Client: The target is a leucine-rich repeat protein: MKKLLELLNKKGIKYLIQDNKITVDGNLNLRNRGIKALPENLSINGDLILTHTKIEALPKNFSVSGDLDLRNTEIKTIPEKVFIGGYLYLTNTEIKALPKNFSISGSLNLANTEITALPESLSVKGDLNLTMTKIKVLPKNFFIGGSLYLGFTEIEALPENFSIKGDLDLKYSKIKILPENLSIGGKLNIESTSIRELPDNLSVGTGLYLDIDKIQNIAYRKNCEDNSQTIFACWVNNGFAIQMNDFFGTFQEFEKMVDEKYSGKIAIEYKKLADTCIKELTEKLKIL

The starting minibinder is: MTKREKRFQHRLKLIEDKFQMARQMLNALINSKKGINKEAIQKFFNFLKYLKETIDEFKKEFL

Consultant: Every structure and binding change here is a computational prediction, not an observation.

Client: Is binding worse or better with D17N+K43W in the binder?

Consultant: Far worse, the model predicts. In helix 1, D17 forms a salt bridge with target R71 and hydrogen-bonds to T91; in helix 2, K43 rests against target F152. The variant has no reliable pose. Losing the acidic charge or adding tryptophan's bulk could each be responsible. The starting design remains the baseline.

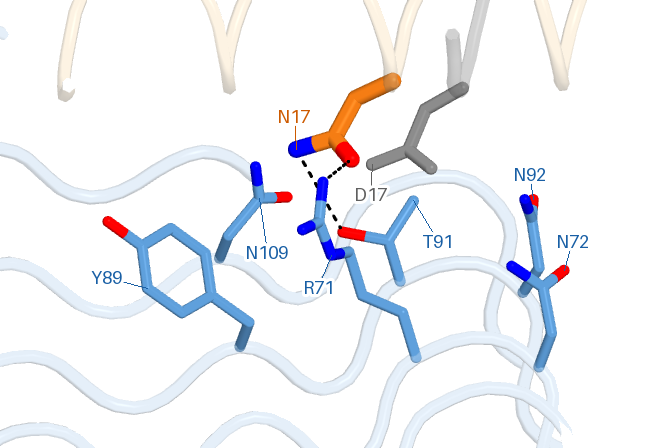
D17N near target R71 and T91, with the old side chain gray, the new one orange and target residues blue. Only one of the repeated predictions is pictured each time, with dashes for its possible hydrogen bonds; only those that persist from model to model count as bonds in the text.

Client: Is the H10Y+R23Q variant a stronger binder?

Consultant: Yes, it is predicted to be stronger, and becomes the baseline. In helix 1, H10 contacts only target Y89. Tyrosine lies against Y87, Y89 and S107 and hydrogen-bonds to D127, so its larger ring and hydroxyl seem to suit this aromatic, polar patch. Position 23 makes no lasting contact either way, though its contribution cannot be separated.

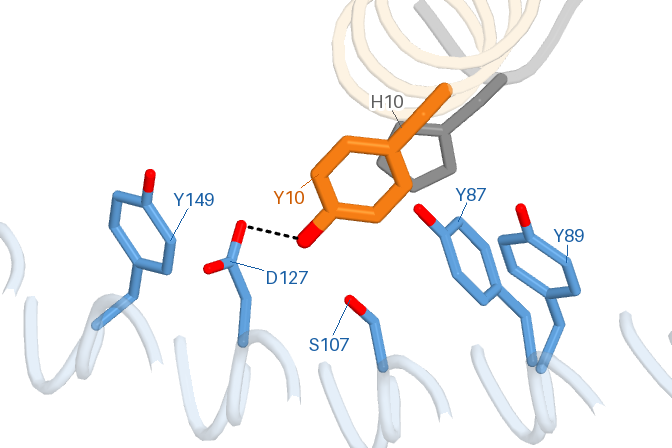
H10Y among target Y87, Y89, S107 and D127.

Client: Is R7T+K60H a gain or a loss?

Consultant: A predicted loss, so both are dropped. R7 in helix 1 only grazes target D127, while K60 in helix 2 forms a salt bridge with target D246. Neither replacement keeps contact. Histidine is shorter than lysine and mostly uncharged, making the missing bridge a plausible cause.

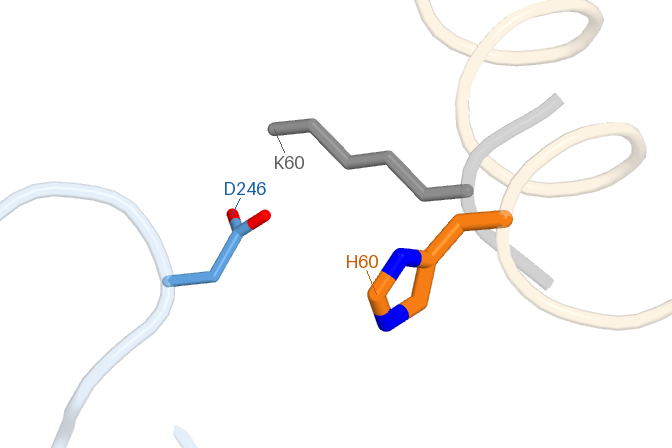
K60H beside target D246.

Client: Would K6V+D17H bind better or worse than the baseline?

Consultant: Far worse in the model, with no dependable pose. Valine cannot reproduce K6's salt bridge to target D67, and histidine lacks the negative charge D17 offers target R71. Either loss in helix 1 might explain it, and the baseline stays.

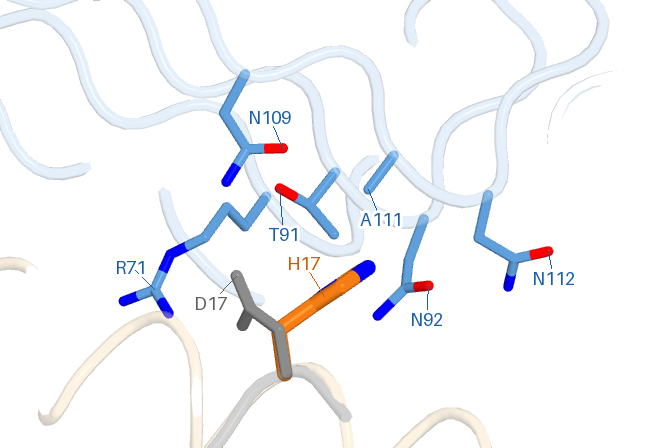
D17H laid onto the earlier design's pose, near target R71 and T91.

Client: After K13Y+S32N+Y50K, does the binder attach better?

Consultant: No, it is predicted to attach far less well, and its placement is uncertain. In the baseline, which stands, K13 pairs with target D69, and Y50 in helix 2 lies against target T131, F152 and K171 while hydrogen-bonding to D169. The changes remove a charge at one site and an aromatic ring at the other. S32, in a loop, has no stable contact to lose.

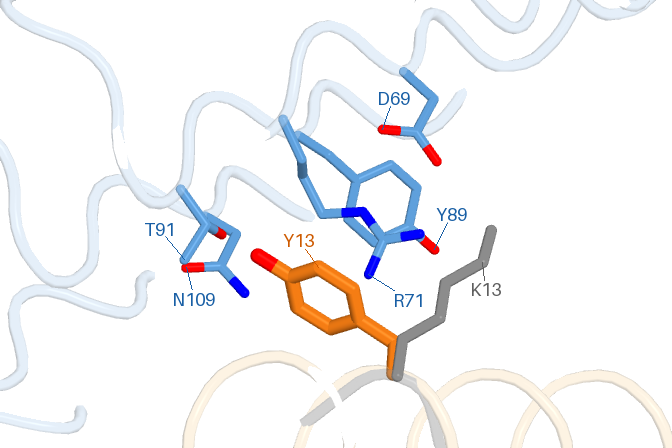
K13Y laid onto the earlier design's pose, near target D69, R71 and Y89.

Client: Would M21L compromise the binder's hold?

Consultant: Yes, the hold is expected to weaken, so M21 stays. This helix 1 methionine nestles against target A111 and N112. Leucine keeps N112 but trades A111 for M132. Both are hydrophobic, so the longer, unbranched methionine probably fits the surface better.

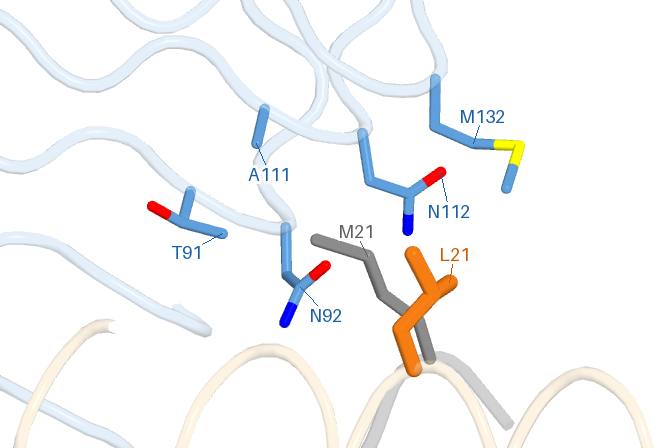
M21L near target A111, N112 and M132.

Client: Is binding worse or better with K49E?

Consultant: Better, by prediction, and it joins the baseline. K49 in helix 2 just brushes target Y172, and glutamate has no persistent contact. Elsewhere, binder Q20 gains a hydrogen bond to target N92, and binder Y50 settles against D169. The benefit may be indirect, perhaps from the reversed charge.

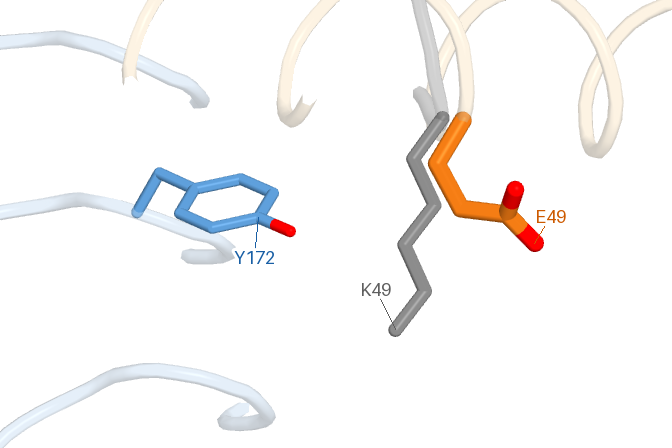
K49E beside target Y172.

Client: Does E16D+E57D make a stronger binder?

Consultant: No, predicted binding is about the same, so the baseline holds. The shorter acids keep their salt bridges, position 16 in helix 1 with target R71 and position 57 in helix 2 with target K187. Charge seems to matter more than length here.

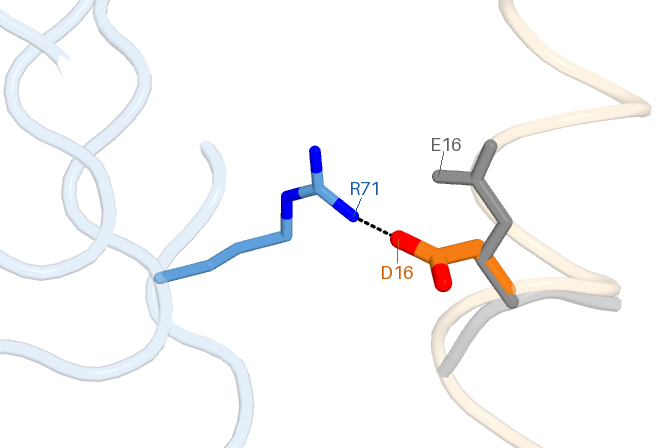
E16D beside target R71.

Client: Does this round's K13R+L14E+N46Y bring a gain or a loss?

Consultant: Seemingly a loss in the model, and none is kept. R13 bridges to target D69, which K13 does not in this baseline's pose, and hydrogen-bonds to Y89. In helix 2, Y46 retains asparagine's contacts with target F152 and Y172 and adds S192. But E14 loses leucine's light touch on target N109 and N129, and hydrogen bonds from binder Y10 to D127 and binder D17 to N109 disappear. Local gains may come at the expense of helix 1's overall fit.

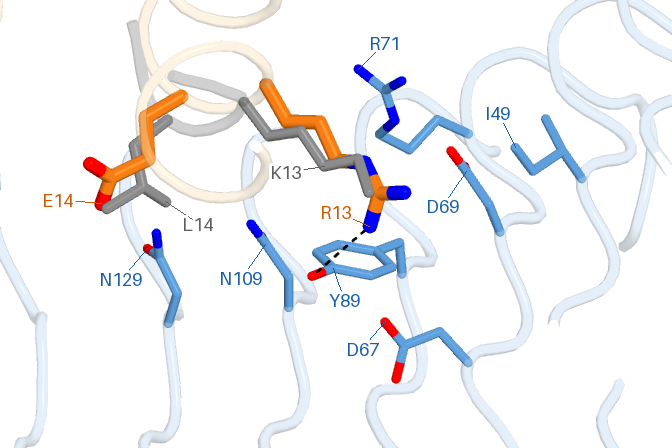
K13R+L14E near target D69, R71, Y89, N109 and N129.

Client: Would R4F+L14I+M25L bind better or worse than the baseline?

Consultant: Better, as computed, and all are carried forward. Along helix 1, position 4 stays off the target, position 14 still skims target N109 and N129, and position 25 still skims M132. Binder D17 even loses its hydrogen bond to N109, so the contacts do not explain the gain.

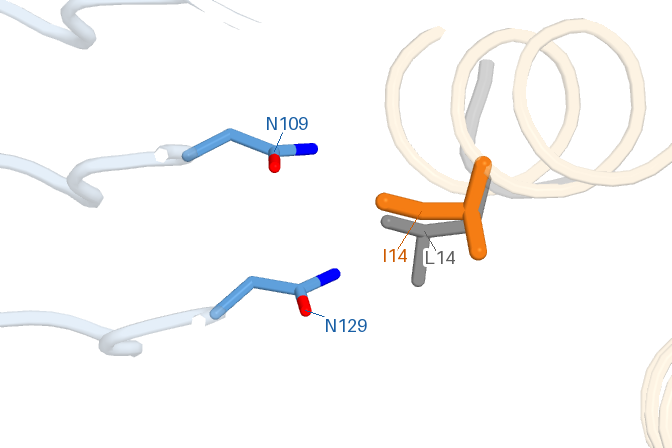
L14I near target N109 and N129.

Client: Does the binder attach better after K13R+E16L+E57G?

Consultant: No, predicted attachment is far poorer, and the baseline stays. Leucine gives up E16's salt bridges to target R31 and R71, and glycine gives up E57's to target K187. R13 hydrogen-bonds to target Y89 but misses the D69 bridge that K13 makes here. Since aspartates are tolerated at 16 and 57, lost negative charge is a likely contributor.

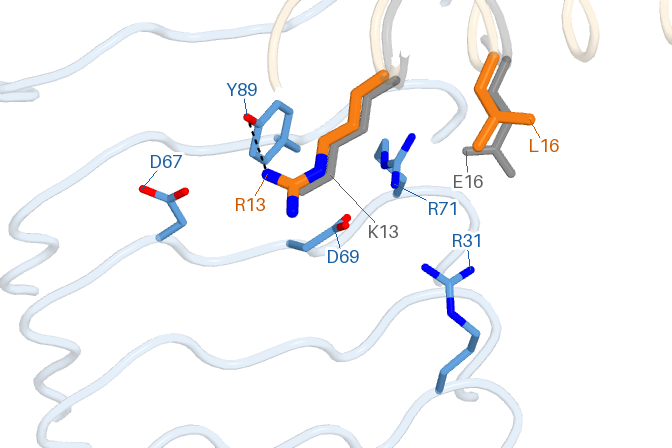
K13R+E16L near target R31, D69, R71 and Y89.

Client: Would K18Q+L29I loosen the hold?

Consultant: Unlikely; the hold is predicted to tighten, making this the new baseline. Neither helix 1 position engages the target before or after, although binder E49 gains a hydrogen bond to target Y172. An effect on the binder's own shape is possible, but the cause is unclear.

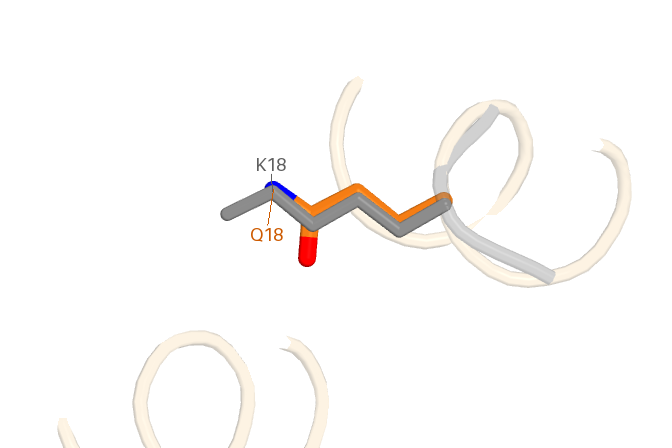
K18Q, with no target residue close enough to draw.

Client: Is binding worse or better with K6R?

Consultant: Neither; predicted binding is essentially unchanged, and K6 stays. Arginine preserves the salt bridge to target D67 while losing contact with Y87, suggesting that either positive side chain serves.

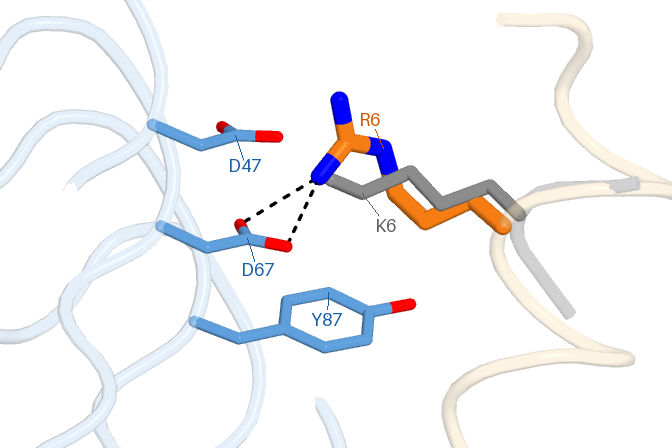
K6R near target D47, D67 and Y87.

Client: Is R7E+N27D a stronger binder?

Consultant: No, it is expected to bind about as well, so neither change is adopted. Both helix 1 positions lack lasting target contacts before and after, which may be why the added negative charge matters little.

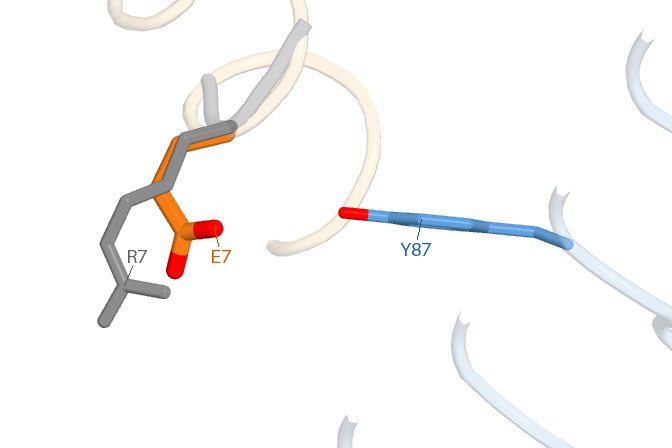
R7E near target Y87.

Client: Which design is best overall?

Consultant: The one carrying R4F+H10Y+L14I+K18Q+R23Q+M25L+L29I+K49E, predicted to bind far better than the start, with a confidently modelled interface: MTKFEKRFQYRLKIIEDQFQMAQQLLNAIINSKKGINKEAIQKFFNFLEYLKETIDEFKKEFL

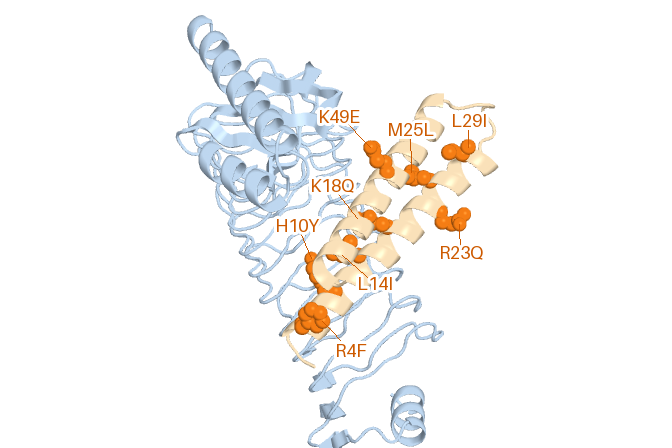
The whole final complex, target pale blue and binder pale orange, with side chains that differ from the start as orange spheres.

Client: What does this target want from a binder?

Consultant: The predictions favor matched charges around an aromatic and hydrophobic center. On binder helix 1, that means lysine or arginine at 6 for target D67, lysine at 13 for D69, and acids at 16 and 17 for the R31 and R71 patch. Tyrosine at 10 suits target Y87, Y89 and D127, and methionine at 21 suits A111 and N112. Binder Q20 and Q24, never varied, supply hydrogen bonds to target asparagines.

On helix 2, binder K43, N46, F47 and Y50 gather around target F152, with binder E49 reaching Y172. Acids at 53 and 57 meet target K171 and K187, and lysine at 60 meets D246.

The predictions discourage leucine at 21 and stripping charge from the salt bridges, especially around target R71, although the evidence on charge comes from combined changes. Extra contacts alone do not guarantee a predicted gain, and positions away from the interface can still matter.